The target is glycerate kinase from Gammaproteobacteria.

Target sequence: MPMADGGEGTVDAVLAATGGERRVSTVQGPLGAEVQAARGWLNESRTAVIEMAAASGIHLVLAAERDATRASTFGTGQLVQQALSAGAQRIIMGFGGSATNDGGTGMLRALGARFLDSAGDEIEEGGLALKALRQIDLNRLDERLHKGKRPPCTHCRPKL

Starting binder sequence: MELIVIFNPDFIPEPNEEILEANKKLYKELIEKLSKKSNPEIAEFLKELVKAFFEYVLRSFEKQ

This is the structural model for those sequences.
Amino acid sequence: MPMADGGEGTVDAVLAATGGERRVSTVQGPLGAEVQAARGWLNESRTAVIEMAAASGIHLVLAAERDATRASTFGTGQLVQQALSAGAQRIIMGFGGSATNDGGTGMLRALGARFLDSAGDEIEEGGLALKALRQIDLNRLDERLHKGKRPPCTHCRPKL
Amino acid sequence: MELIVIFNPDFIPEPNEEILEANKKLYKELIEKLSKKSNPEIAEFLKELVKAFFEYVLRSFEKQ
């Protein structure tokens, strides 16, 4: 069984070992540009396989433009939301190769959280902006996460 | 909802004390607010995830 030794290898290693499905979607990259990010899906156990490097990884940014203090995990949050919407009961998440140090605030923002400064405005993306953080609003978080419950439809036919 | 975390530290940004301190404050407040959510399964999932992000930042100081 191939073993994951880097951020981008975790999904493929798990899929090689389990025979799961590879799914790709467009999400926000570390500095805001769109990227194509893969995730794994193990249908029998309703397990999603996500690695933060797929959406927020250092390899997605040119070396001259890398800035961990401004990079965001928002795209990783988009992958988490997609797994929940597919009815995931388990998420295997790989942490490694990240371009970011925002503490997961970008990810939580994609899931509905708001991070506000003293004026009540959203702080900027990235770990440096956390210095301005005065209020965290999690009120919309429950609504978004409830969309990940297993769909009741037994007639759904995925067209791949 | 279950979370399984795998740490694969290929690249760790250079340590930054201001960012670490900001992350400590963020982590404490996030855990407090998540503990007050009415759905305990969702709250536990997100607390584990937030903890993993915080531990990832801490690992930048362990690489030294």

All structures and binding outcomes here are computed predictions, and none has been measured in an experiment.

The first variant changes the binder from I to D at position 19 and from L to F at position 49. I19, in the first helix, rests against target N101, G127 and L128, while L49, in the second, meets target M93, F95 and M107. The variant ranks worse than the starting design, which remains the incumbent. D19 hydrogen-bonds to N101 but leaves G127 and L128, and F49 loses F95. Lost hydrophobic cover or an ill-fitting ring could each be responsible.

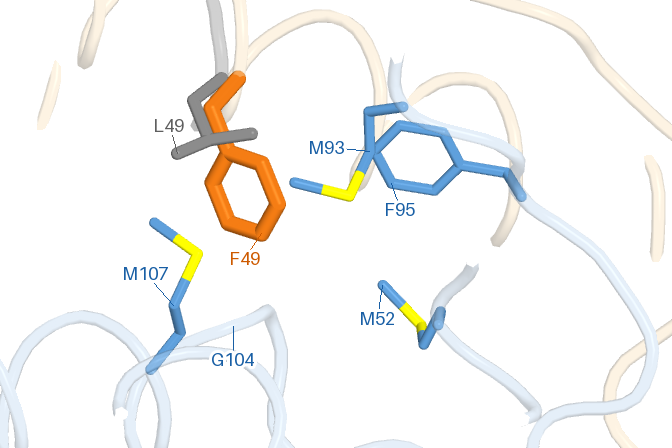
L to F at position 49 among target M93, F95 and M107, with the old side chain gray, the new one orange and target residues blue. The close-ups each come from a single predicted structure, whose polar contacts are dashed; the text follows the consensus of the predictions, so the two can differ.

Next come E to R at position 2 and F to L at position 45. Binder E2, on the strand, forms a salt bridge with target R90 and backbone hydrogen bonds with Q89 and I91; binder F45 lies against target I91. The ranking is essentially unchanged, so neither mutation is kept. R2 loses the salt bridge but retains the backbone bonds, and L45 only grazes target L84. Backbone pairing seems to matter more here than charge.

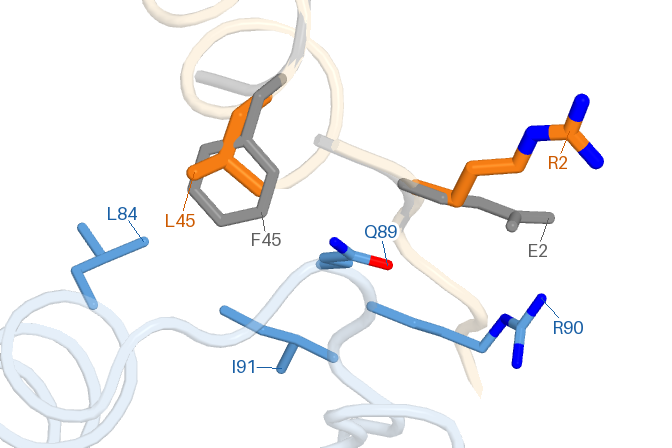
E to R at position 2 and F to L at position 45, with target L84, Q89, R90 and I91.

D to G at position 10 alters a binder loop residue that only brushes target D5, and L to Y at position 49 replaces the leucine facing target M93, F95 and M107. The pair is predicted to impair binding and is dropped. G10 makes little contact. Y49 keeps the leucine's partners and adds G104, but binder F53 loses target M107 and binder Y56 loses its hydrogen bond to target G97. The ring may crowd its neighbors, though the glycine could also loosen the loop.

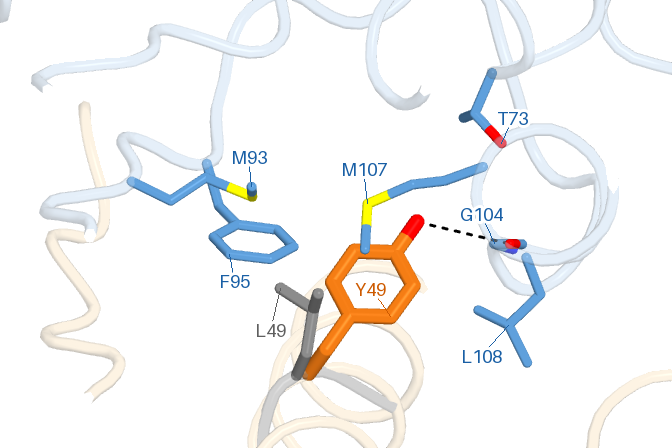
L to Y at position 49, with target M93, F95, G104 and M107.

Another variant combines L to Q at position 30 with N to V at position 39. Binder L30 sits against target L108 and I136, and binder N39 is only just within reach of target H146. This ranks far worse and is discarded. Q30 hydrogen-bonds to the I136 backbone but gives up L108, while V39 hardly meets the target. The binder shifts, and its L3 comes away from target I91. A polar amide in a hydrophobic patch is a plausible cause, although the valine's share is unknown.

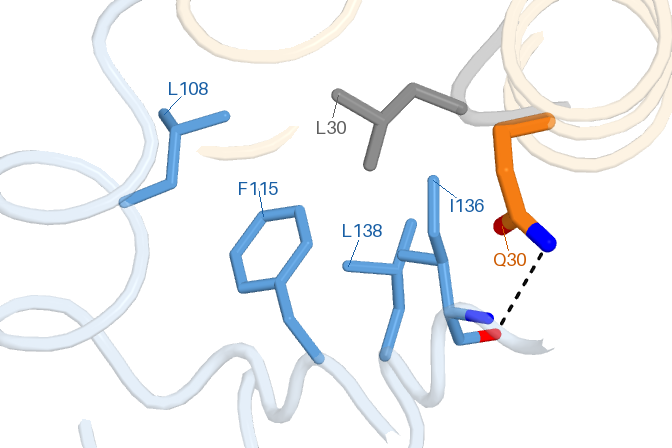
L to Q at position 30, with target L108, F115, I136 and L138.

M to E at position 1 is paired with I to L at position 19. Binder M1 spreads over target L84, A88, Q89 and R90, and binder I19 covers target N101, G127 and L128. Binding is predicted to suffer, and the incumbent stands. E1 retains only L84, and L19 loses L128, as D19 did. Both sites probably bury less nonpolar surface.

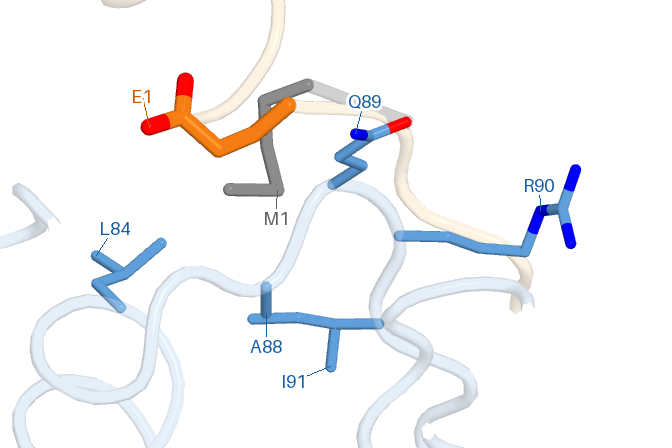
M to E at position 1, with target L84, A88, Q89 and R90.

The next mutations are E to M at position 29 and K to I at position 37. Binder E29, in the first helix, touches target I136. Binder K37, in the following loop, forms a salt bridge with target D142 and a hydrogen bond to the L138 backbone. The variant ranks better and becomes the incumbent, with both mutations carried forward. M29 lies along target L133, R134, Q135 and I136, whereas I37 gives up the lysine's polar bonds for glancing contacts. Methionine's wider coverage of that target strand is a likely benefit, but neither mutation is tested alone.

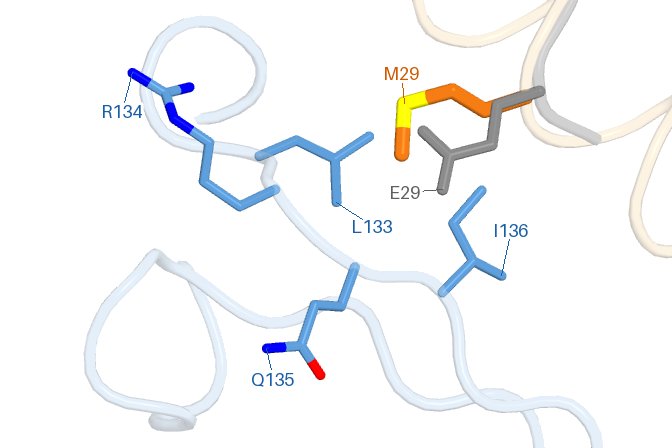
E to M at position 29, with target L133, R134, Q135 and I136.

P to D at position 13 comes with K to E at position 33. Binder P13 skims target A68 and T100, and binder K33 leans on target I136 and L138. Predicted binding hardly moves, and the incumbent stays. D13 remains peripheral, and E33 keeps the lysine's partners, suggesting that position 33 contributes through its carbon chain more than its charge.

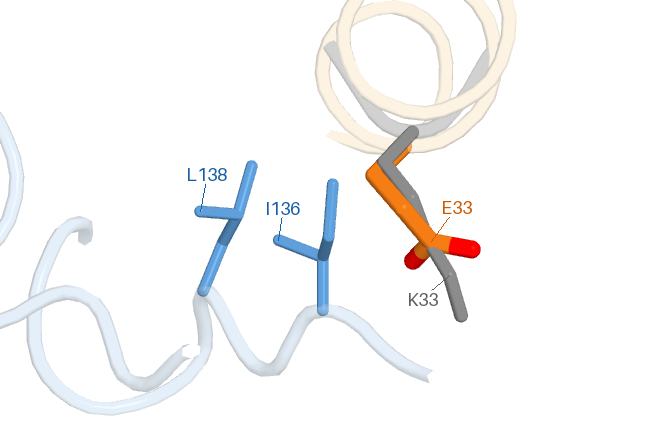
K to E at position 33, with target I136 and L138.

The following variant carries N to S at position 8 and F to Y at position 53. Binder N8, just past the strand, touches target G6 and hydrogen-bonds to T10 and the F95 backbone. Binder F53 nestles among target M52, T73, F95, G103, G104 and M107. The result ranks level with the incumbent and is not adopted. S8 trades the T10 bond for a backbone bond to target D5, and Y53 keeps the ring's contacts while hydrogen-bonding to target T100. The hydroxyl's new bonds may only repay the cost of taking it out of water.

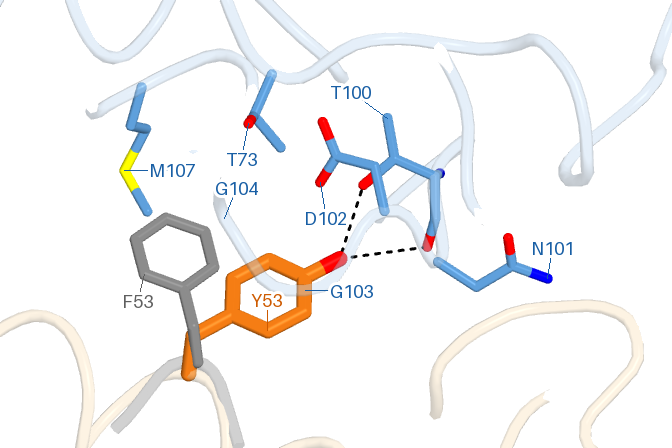
F to Y at position 53, with target T73, T100, G103, G104 and M107.

F to N at position 11 replaces a binder loop residue touching target I58, and L to I at position 30 reshapes the side chain against target L108, F115 and I136. No clear change in ranking follows, and neither is retained. N11 is nearly out of contact, while I30 holds L108 and I136 and exchanges F115 for L138. The I58 contact looks dispensable, and isoleucine, unlike glutamine, preserves the hydrophobic character of position 30.

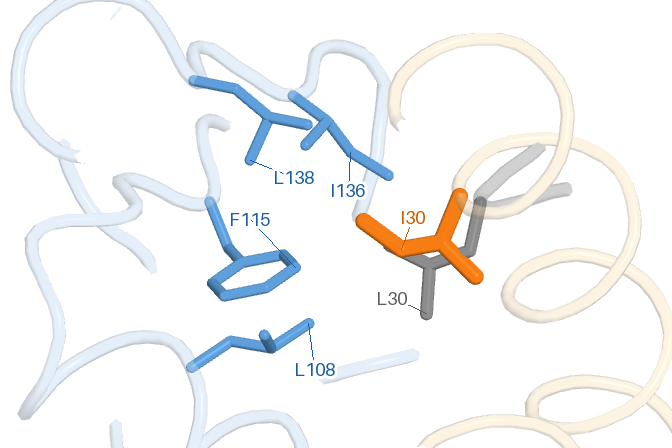
L to I at position 30, with target L108, F115, I136 and L138.

E to T at position 2 replaces the binder's salt-bridge partner for target R90, and K to R at position 63 alters a residue with no lasting target contact. The variant ranks about the same and is set aside. R63 also stays clear of the target. T2 loses R90 but still pairs with the backbone of target Q89 and I91, again suggesting that the salt bridge adds little.

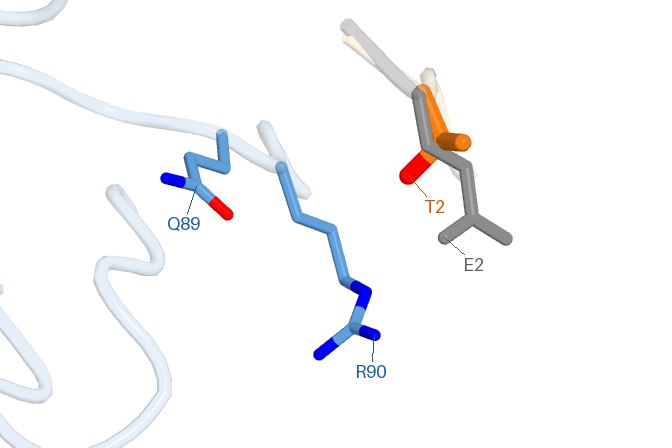
E to T at position 2, with target Q89 and R90.

N to S at position 8 returns, now with I to M at position 42. Binder N8 contacts target G6, T10 and F95, while binder I42, early in the second helix, touches target L145. Together they are predicted to improve binding, and both enter the new incumbent. S8 bonds to the backbone of target D5 and F95, and M42 spans target L84 and L145. Methionine's reach may fill this hydrophobic gap better. The serine brought no gain alongside Y53, but that does not rule out a contribution here.

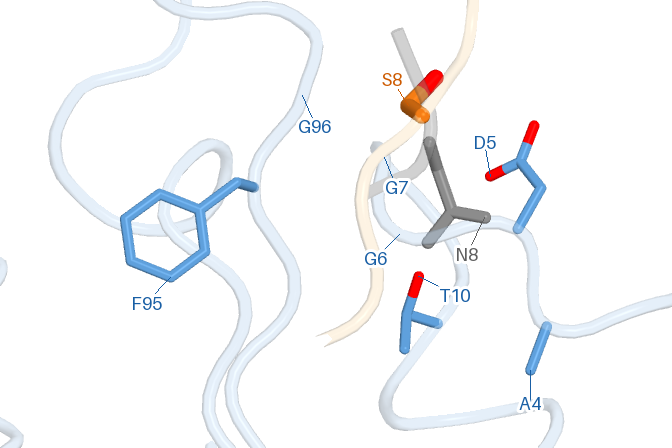
N to S at position 8, with target D5, G6, T10 and F95.

Next are I to T at position 6 and I to M at position 12. Binder I6 touches target D5 and G6 and pairs with the backbone of M93 and F95; binder I12 has no consistent partner. The ranking holds steady, so the incumbent is unchanged. M12 finds no partner either. T6 loses the D5 and G6 contacts but keeps the backbone bonds, probably because threonine, also beta-branched, suits a strand.

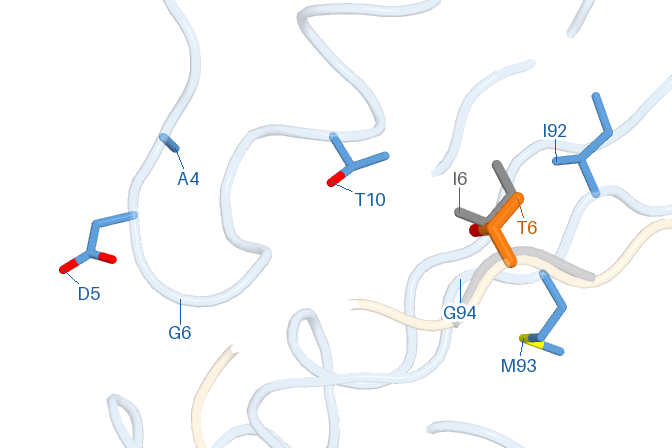
I to T at position 6, with target D5, G6, I92 and M93.

K to W at position 33 is tried with M to I at position 42, a reversion. Binder K33 lies on target I136 and L138, and binder M42 on target L84 and L145. This combination ranks worse and is not kept. W33 moves from I136 to N139, I42 touches only H146, and the binder's I37 and S38 lose their hold on target D142. The bulky ring may displace that loop, or the shorter isoleucine may leave a gap.

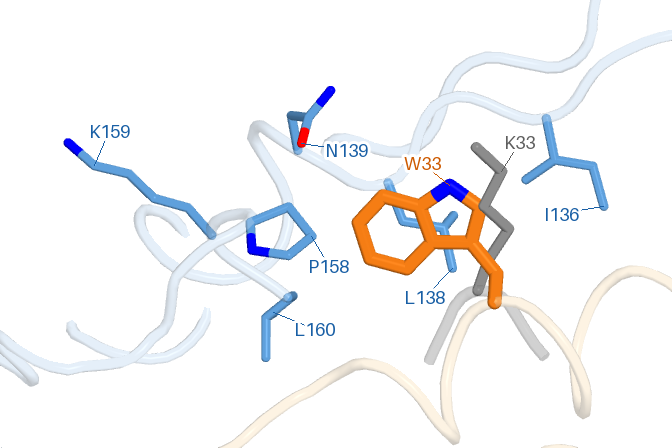
K to W at position 33, with target I136, L138 and N139.

L to M at position 3 and V to I at position 5 both alter the binder's strand, where L3 meets target I91 and V5 meets target F95. They are predicted to impair binding, leaving the incumbent in place. Each new side chain keeps the same partner, so these contacts do not explain the result. Farther away, binder Y56 loses target M52 and the binder's loop loses target D142, perhaps because larger strand residues nudge the helices.

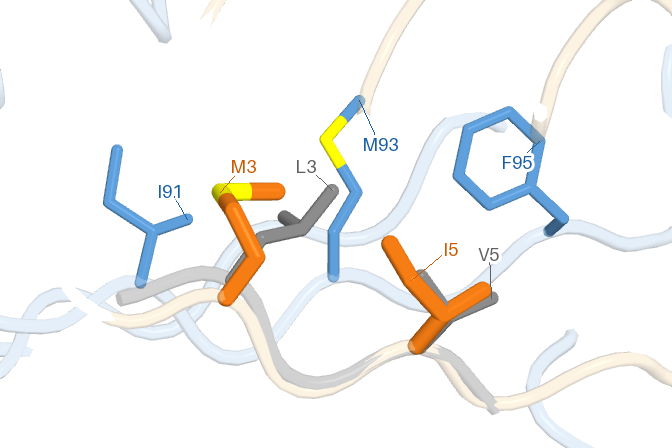
L to M at position 3 and V to I at position 5, with target I91, M93 and F95.

I to P at position 6 is combined with M to L at position 29. Binder I6 pairs with the backbone of target M93 and F95, and binder M29 covers target L133 through I136. The variant ranks worse and is passed over. P6 makes no stable contact, and L29 reaches only I136. Proline has no backbone NH to donate and probably interrupts the strand pairing, though leucine's smaller footprint may also count.

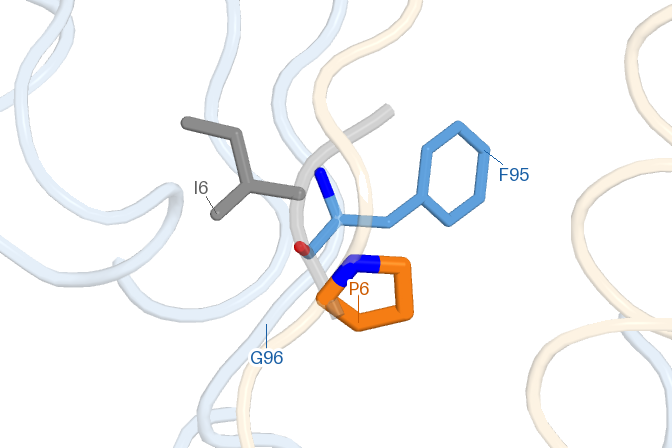
I to P at position 6, with the old binder overlaid on the new pose beside target F95 and G96.

S to G at position 8 accompanies M to F at position 29. Binder S8 touches target G6 and bonds to the backbone of D5 and F95, while binder M29 runs along target L133 through I136. Predicted binding is much the same, and the incumbent is retained. G8 preserves the backbone bonds, and F29 covers R134, Q135 and I136. Position 8 seems to need little side chain, and a ring appears able to stand in for methionine at 29.

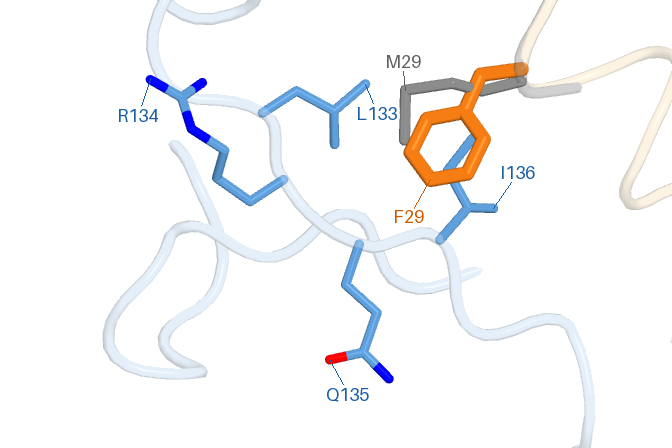
M to F at position 29, with target L133, R134, Q135 and I136.

The best design overall carries N to S at position 8, E to M at position 29, K to I at position 37 and I to M at position 42. It ranks better than the start, and its interface is predicted with confidence.

Final binder sequence: MELIVIFSPDFIPEPNEEILEANKKLYKMLIEKLSKISNPEMAEFLKELVKAFFEYVLRSFEKQ

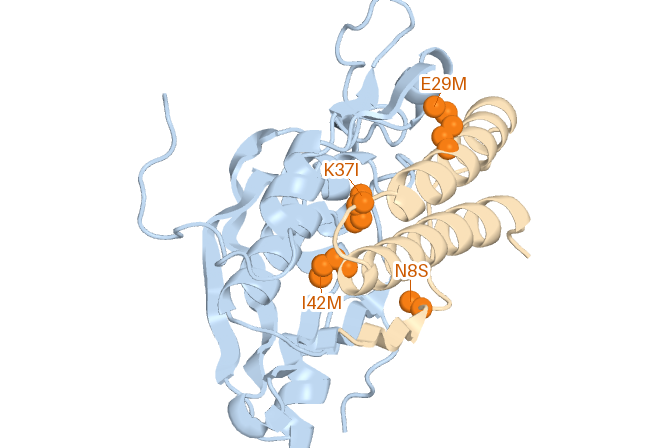
The final complex, with the target pale blue, the binder pale orange and the side chains that differ from the start as orange spheres.

The predictions favor a binder strand whose positions 2, 4, 6 and 8 pair with the backbone of target Q89, I91, M93 and F95. Side chains can vary at 2, 6 and 8, but proline at 6 is best avoided, as is enlarging L3 and V5 together. The first helix does best with isoleucine at 19 against target L128, leucine or isoleucine at 30 against L108 and I136, and methionine or phenylalanine at 29 along R134 to I136. In the second helix, the favored residues are methionine at 42 between target L84 and L145, leucine at 49 against M93 and M107, and phenylalanine or tyrosine at 53 beside F95. Binder L26 and Y56 also make broad contacts but are never varied.

The salt bridges to target R90 and D142 appear expendable. Since mutations come in pairs, individual blame is uncertain, but the predictions argue against polar residues at binder positions 1, 19 and 30, aromatic rings at 49 and tryptophan at 33.